# Fitting a minibinder to a thiol-disulfide oxidoreductase

A largely nonpolar protein surface poses a problem of fit: a partner must cover its hydrocarbon side chains closely while accommodating the polar groups among them. Here that surface belongs to a thiol-disulfide oxidoreductase from Actinomycetota, and the partner is a 76-residue helical minibinder. All structures and outcomes below are computed predictions, not measurements.

Target sequence: MSRAAQSALLYDEACGFCRWSLDKILAWDRGKRVRPVAIQSGEGSRLLAPIAPDARLDSWHLVRDDGRLFSAGAAAEPLARLLPGGRPLAALFAAFPGVTERAYGLVARHRFLLARLLRVDANCQVRPRA

Starting binder: PPPSPEERRRRFRRRLRRALRRFARVARRELGEEGEEVDEEEVFRLLRKLVAKGHPELVALFEIGMFLLILDYISN

Predicted structure:
Amino acid sequence: MSRAAQSALLYDEACGFCRWSLDKILAWDRGKRVRPVAIQSGEGSRLLAPIAPDARLDSWHLVRDDGRLFSAGAAAEPLARLLPGGRPLAALFAAFPGVTERAYGLVARHRFLLARLLRVDANCQVRPRA
Amino acid sequence: PPPSPEERRRRFRRRLRRALRRFARVARRELGEEGEEVDEEEVFRLLRKLVAKGHPELVALFEIGMFLLILDYISN
């Protein structure tokens, strides 16, 4: 592959809020440093091999070009660093890592409410956990 | 006609400063402090004190708010 080194952002393709959020991040990513990969895809399964299959849909994941994997709130700082002008936001996330995890959890728990308030087409289903 | 890139940036900076002033007012009320400064150093000082005083939820809301503000700027 001749493509420049990119980080893979793993997302839930069945979730409308997640797809909407991905679209915004990709529009922000003018430098093309982020490659979207559906968690449900074959490549997603290969990249997320260290994560138990029943946990892969619990959150977003970022896999850097060096193979390092970040999940949920821990992915916020490295993702923000990849985005144009994102370093101040990355610094905020890095300064309060426990809070950043809590912030991620709040967004994830309320994604349907947030989709309604933001008028996002939310074709998400709540997936039962085994 | 759609706003120029420079006009969009000025509008974003204005919204950002307004949001920071609102946040600082709330933070200072919780901490029993006074002041109007909102430069980067002061904002981080307030955030650190909110965590230390047992209000990490306010810092989480600040993080979410900043992220949403940037997303809105990118979308418009």

Initially, the binder's second helix gathers Phe44, Leu47, Arg48 and Val51 around the target's Phe96. Its third helix runs from the target's Arg102 and Ala103, past Leu92 and Phe93, to Trp28 and Lys24. Each round makes substitutions in the working design, the best binder so far, and is judged against it.

## Round 1. Ala60 to Leu and Ile64 to Thr

The predicted outcome is a large loss of affinity. In the third helix, Ala60 rests on the target's Ala103, while Ile64 covers the target's Ala103, Leu106 and Val107. The variant has no reliably modelled binding position. Leucine may crowd a close approach, or threonine may cover the nonpolar patch poorly, but the effects cannot be separated.

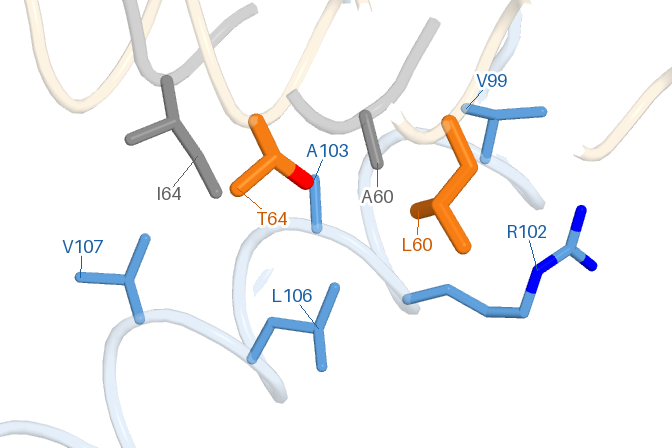
Ala60 to Leu and Ile64 to Thr near the target's Ala103, Leu106 and Val107, with old side chains gray, new ones orange and target residues blue. Here and below, any dashes link polar atoms that lie close in one sampled model; only those that persist from model to model count as bonds in the text.

## Round 2. Glu63 to Asp

Predicted binding is much lower. Glu63, in the third helix, lies against the target's Leu92 and Phe93 and hydrogen-bonds to its Thr100. With aspartate, no dependable complex emerges. The charge is unchanged but the side chain is one methylene shorter, suggesting that reach matters here.

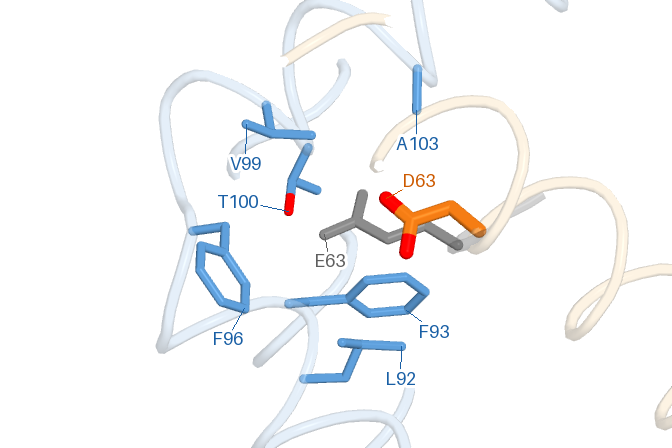
Glu63 to Asp, overlaid on the earlier pose, beside the target's Leu92, Phe93 and Thr100.

## Round 3. Phe44 to Trp and Ile70 to Leu

This pair is predicted to enhance affinity. Like phenylalanine, Trp44 meets the target's Leu92, Ala95 and Phe96, though in this model it misses Ala91. Leu70 keeps isoleucine's contact with the target's Trp28. Elsewhere, the binder's Met66 reaches Leu92, its Ile74 leaves Ala27, and its Ser75 loses a hydrogen bond to Lys24.

A broader ring or leucine's greater helix propensity could help, but the contacts do not clearly explain the gain, and neither substitution is isolated. Both enter the working design.

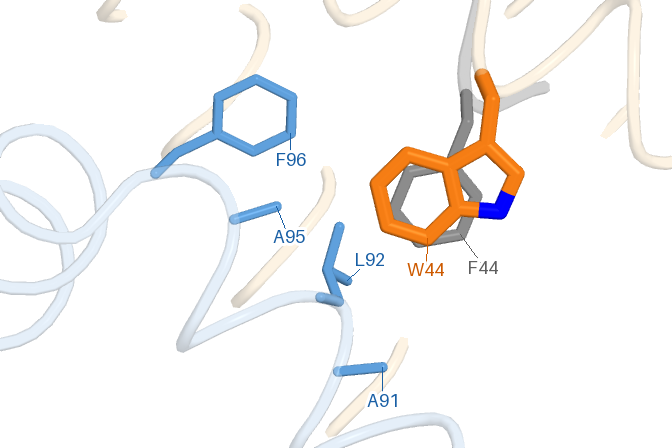
Phe44 to Trp beside the target's Ala91, Leu92, Ala95 and Phe96.

## Round 4. Glu63 to Gln

In the model, this substitution seems neutral for binding. Glutamine preserves the contacts with the target's Leu92 and Phe93 and the hydrogen bond to Thr100, adding a bond to the Leu92 backbone. Set beside aspartate, it suggests that length and hydrogen bonding matter more than charge. Glu63 is retained.

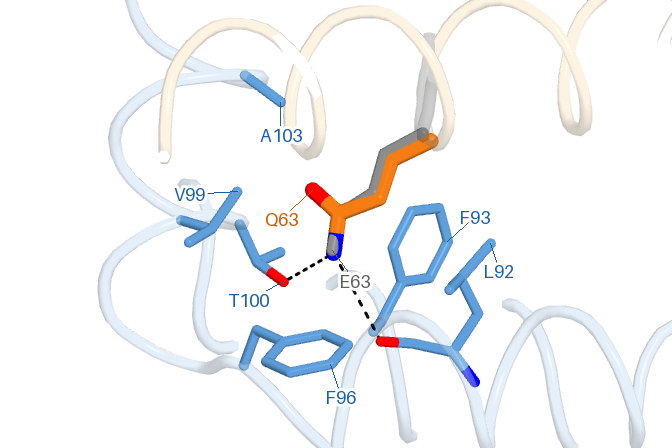
Glu63 to Gln among the target's Leu92, Phe93 and Thr100.

## Round 5. Phe62 to Ala

The prediction is a steep loss of affinity. Phe62, in the third helix, lies on the target's Leu92, whereas alanine makes no lasting contact. The binder's Met66 also moves from Leu92 to Leu89. The ring probably shields Leu92 from water and may support neighboring binder side chains.

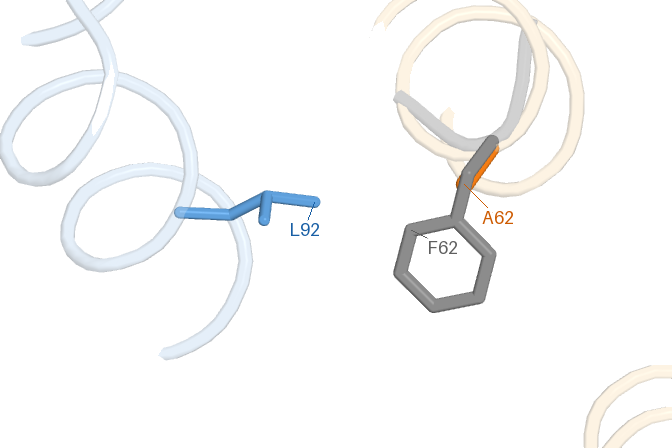
Phe62 to Ala beside the target's Leu92.

## Round 6. Glu63 to Leu and Ile64 to Glu

Computed binding is far lower, and the variant cannot be placed on the target with confidence. Leucine cannot reproduce Glu63's hydrogen bond to the target's Thr100. Glutamate at 64 would bring a charge to the target's nonpolar Ala103, Leu106 and Val107. Either mismatch could be responsible.

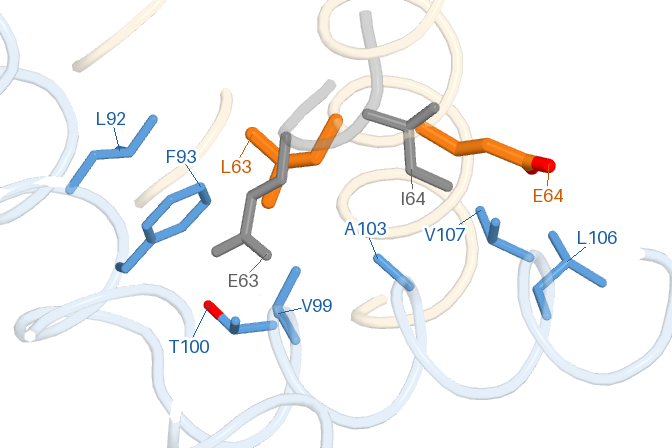
Glu63 to Leu and Ile64 to Glu near the target's Leu92, Thr100, Leu106 and Val107.

## Round 7. Ile74 to Trp

This substitution is affinity-enhancing in the prediction. Near the end of the third helix, Ile74 touches only the target's Trp28. Tryptophan keeps that contact and extends to the target's loop residues Arg30 and Pro84. It hydrogen-bonds to the Pro84 backbone, while its own backbone bonds to Arg30.

The binder's Phe67 also gains contact with Phe93 and its Leu71 with Ile25, although Met66 leaves Leu92. The large indole probably helps by bridging the target's helix and adjacent loops. Trp74 joins the working design.

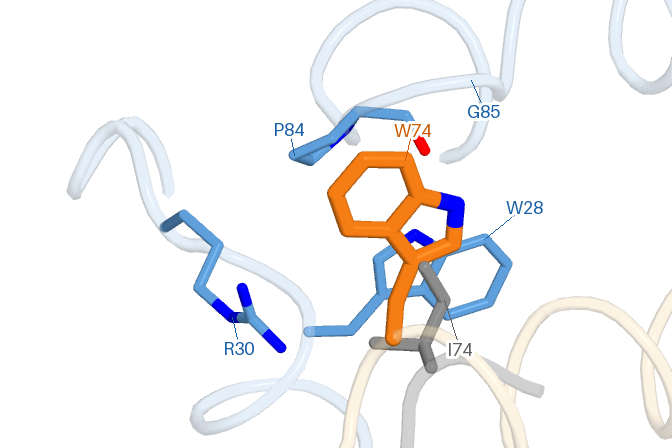
Ile74 to Trp beside the target's Trp28, Arg30 and Pro84.

## Round 8. Phe67 to Val and Leu70 to Lys

Together these appear to hurt modelled binding severely. Both original residues cover the target's Trp28 and Leu89, and Phe67 also reaches Phe93. Neither replacement holds a contact, the binder shifts, and its Trp74 loses the hydrogen bonds to Arg30 and Pro84. Lost bulk, added charge or both may spoil this hydrophobic cluster.

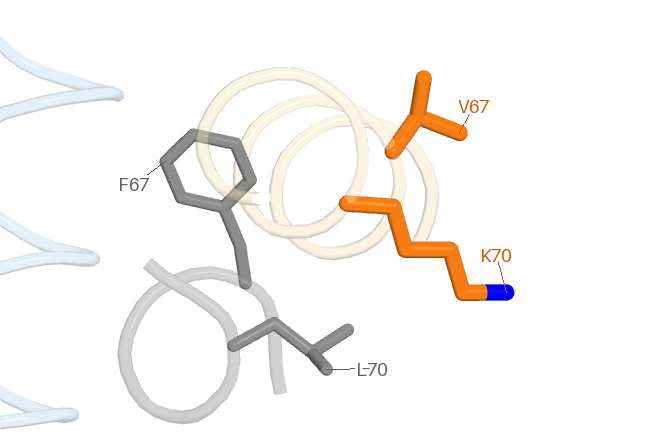
Phe67 to Val and Leu70 to Lys, with the old binder overlaid on the new pose and no target residue near enough to draw.

## Round 9. Phe62 to Trp and Tyr73 to Ser

A large loss of affinity is predicted. The binder moves, Trp62 fails to keep phenylalanine's contact with the target's Leu92, and the binder's Trp74 separates from Arg30. Neither tyrosine nor serine at 73 touches the target consistently. Tryptophan may be too bulky at 62, but an indirect effect of serine, a weaker helix former, remains possible.

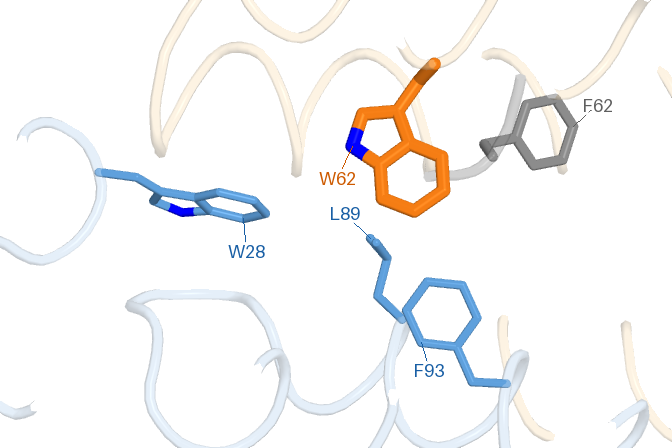
Phe62 to Trp near the target's Trp28, Leu89 and Phe93, with the old binder overlaid on the new pose.

## Round 10. Val51 to Leu

Predicted binding holds steady. From the second helix, valine touches the target's Phe96, and leucine reaches Val99 as well. The binder's Met66 and Trp74 also pick up Leu92 and Gly85, respectively. Added contacts evidently need not improve a design, and Val51 stays.

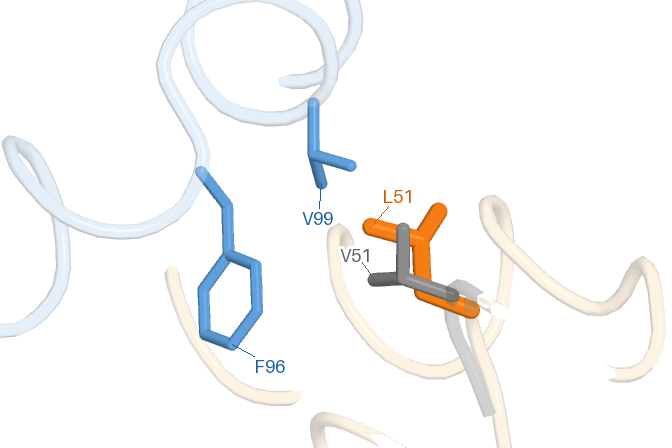
Val51 to Leu beside the target's Phe96 and Val99.

## Round 11. Arg48 to Lys and Glu63 to Gln

The pair is computed to be affinity-neutral. Lysine lies against the target's Phe96 as arginine does, plausibly because both have long hydrocarbon stems. Gln63 again hydrogen-bonds to the target's Thr100 and Leu92 backbone. Neither substitution is carried forward.

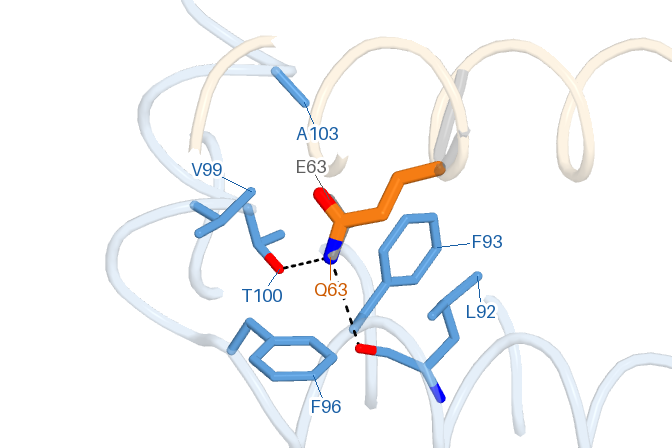
Glu63 to Gln beside the target's Leu92, Phe93 and Thr100.

## Round 12. Leu70 to Ile and Ser75 to Pro

These seem to harm predicted binding greatly. Ile70 still meets the target's Trp28 and Leu89, but Pro75 gives up serine's contact with Lys24 and only grazes Ala27. The binder's Phe67 loses Leu89 and Phe93, and its Leu71 loses Ile25.

Proline, which lacks a backbone NH, may distort the helix end. However, isoleucine also reverses a substitution from round 3 and may share the blame.

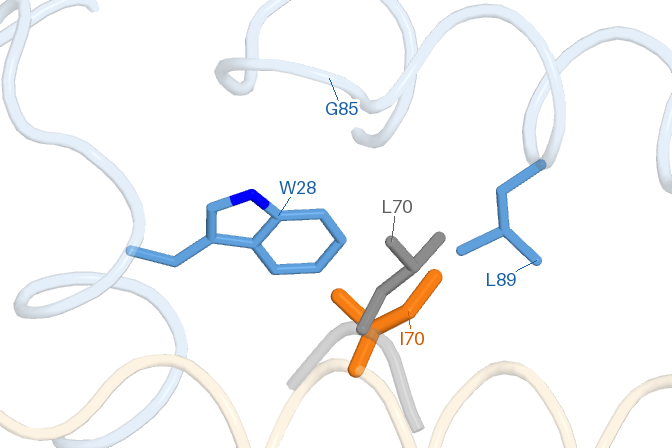
Leu70 to Ile beside the target's Trp28, Gly85 and Leu89.

## Round 13. Ser75 to Val

The predicted outcome is essentially no change in affinity. Valine keeps serine's contact with the target's Lys24 and adds Ala27 and Trp28. Meanwhile, the target's Ile25 exchanges the binder's Leu71 for Phe67. The serine hydroxyl appears dispensable, but valine offers no clear advantage and is not kept.

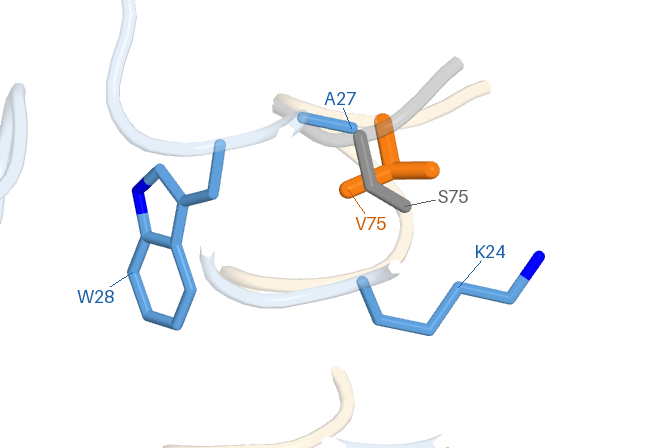
Ser75 to Val beside the target's Lys24, Ala27 and Trp28.

## Round 14. Glu57 to Trp and Ser75 to Met

Modelled binding falls sharply. Glu57, early in the third helix, forms a salt bridge with the target's Arg102. In the variant the binder is repositioned: Trp57 lies against the target's Trp28, and Met75 has no stable partner in place of Lys24. Losing the charge pair while offering a new aromatic surface may favor this displacement, though methionine's share is unknown.

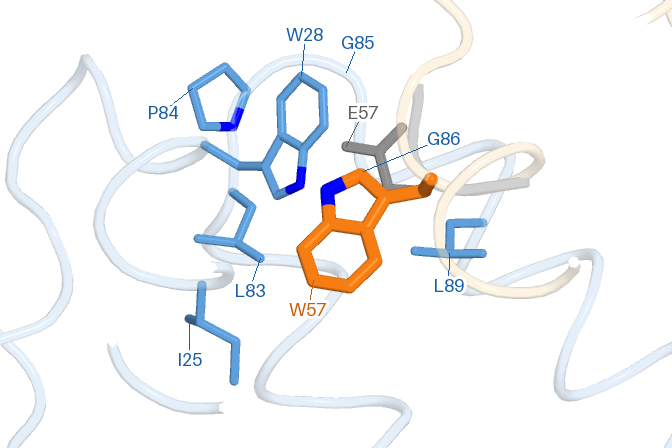
Glu57 to Trp near the target's Ile25, Trp28 and Leu89, with the old binder overlaid on the new pose.

## Round 15. Leu70 to Met

The prediction classes this substitution as affinity-neutral. Methionine stays on the target's Trp28 but trades Leu89 for Gly85. The binder's Trp74 loses its hydrogen bond to the Pro84 backbone, suggesting that this bond alone is not decisive. A flexible nonpolar chain seems adequate at 70, and leucine remains.

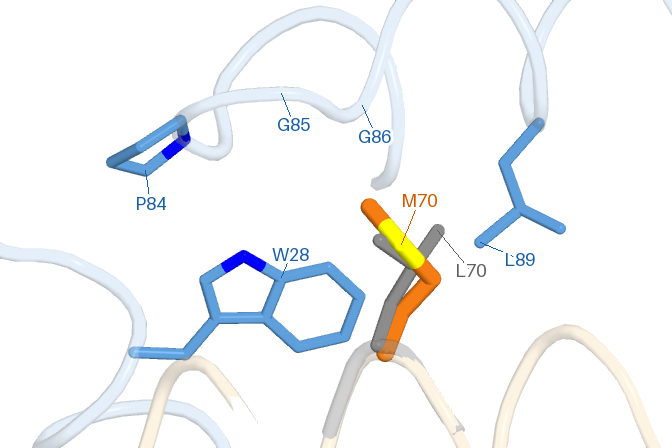
Leu70 to Met among the target's Trp28, Gly85 and Leu89.

## Round 16. Glu57 to Asp and Ser75 to Thr

This pair seems to leave computed binding about the same. Aspartate preserves the salt bridge to the target's Arg102, and threonine contacts Ala27 and Trp28 instead of Lys24. Shortening the acid is tolerated here, unlike at 63, perhaps because the flexible arginine can adjust. The working design is unchanged.

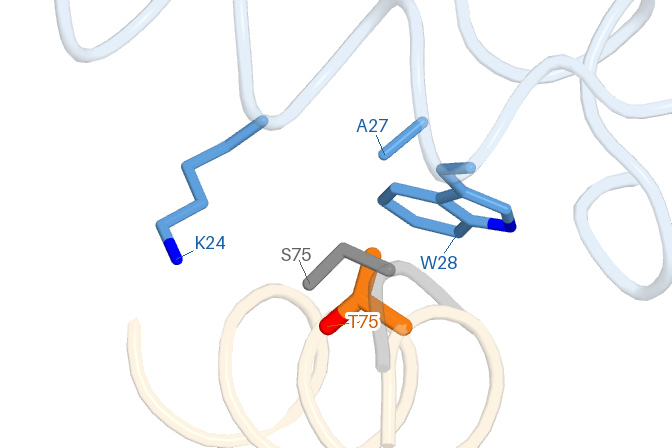
Ser75 to Thr beside the target's Lys24, Ala27 and Trp28.

## Round 17. Glu63 to Pro

The model predicts a large loss of affinity. Proline touches only the target's Phe93, forfeiting Leu92 and the hydrogen bond to Thr100. The neighboring binder residue, Ile64, also loses Ala103, Leu106 and Val107. Proline probably both removes the necessary reach and disturbs the helix. Glu63 stays.

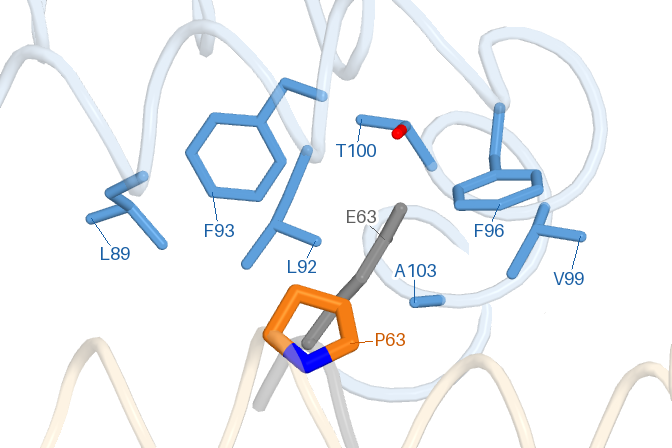
Glu63 to Pro near the target's Leu92, Phe93 and Thr100.

## The resulting design

The best design is that of round 7, carrying Phe44 to Trp, Ile70 to Leu and Ile74 to Trp. Its interface is modelled with confidence, and its predicted binding is far better than the starting binder's.

Final binder: PPPSPEERRRRFRRRLRRALRRFARVARRELGEEGEEVDEEEVWRLLRKLVAKGHPELVALFEIGMFLLLLDYWSN

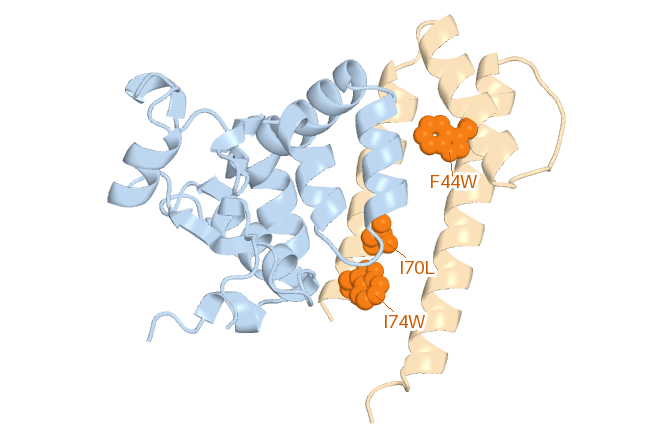
The final complex, with the target pale blue, the binder pale orange and side chains that differ from the start as orange spheres.

## What this target asks of a binder

The predictions favor broad hydrophobic coverage. Binder residues Trp44 and Phe62 cover the target's Leu92, Ala60 and Ile64 meet the patch around Ala103, and Phe67 and Leu70 cover Trp28 and Leu89. Tryptophan at 74, which extends this surface to the target's loops, is the only substitution shown to help predicted binding on its own.

Among the binder's polar positions, the models favor a side chain with the reach of glutamate or glutamine at 63, bonded to the target's Thr100. Either acid serves at 57, opposite the target's Arg102. There is also latitude for lysine at 48, leucine at 51, methionine at 70, and valine or threonine at 75.

The predictions argue most directly against aspartate or proline at 63 and alanine at 62. Paired substitutions give less certain warnings against charge at 64 or 70, shrinking 64 or 67, extra bulk at 57, 60 or 62, and proline at 75.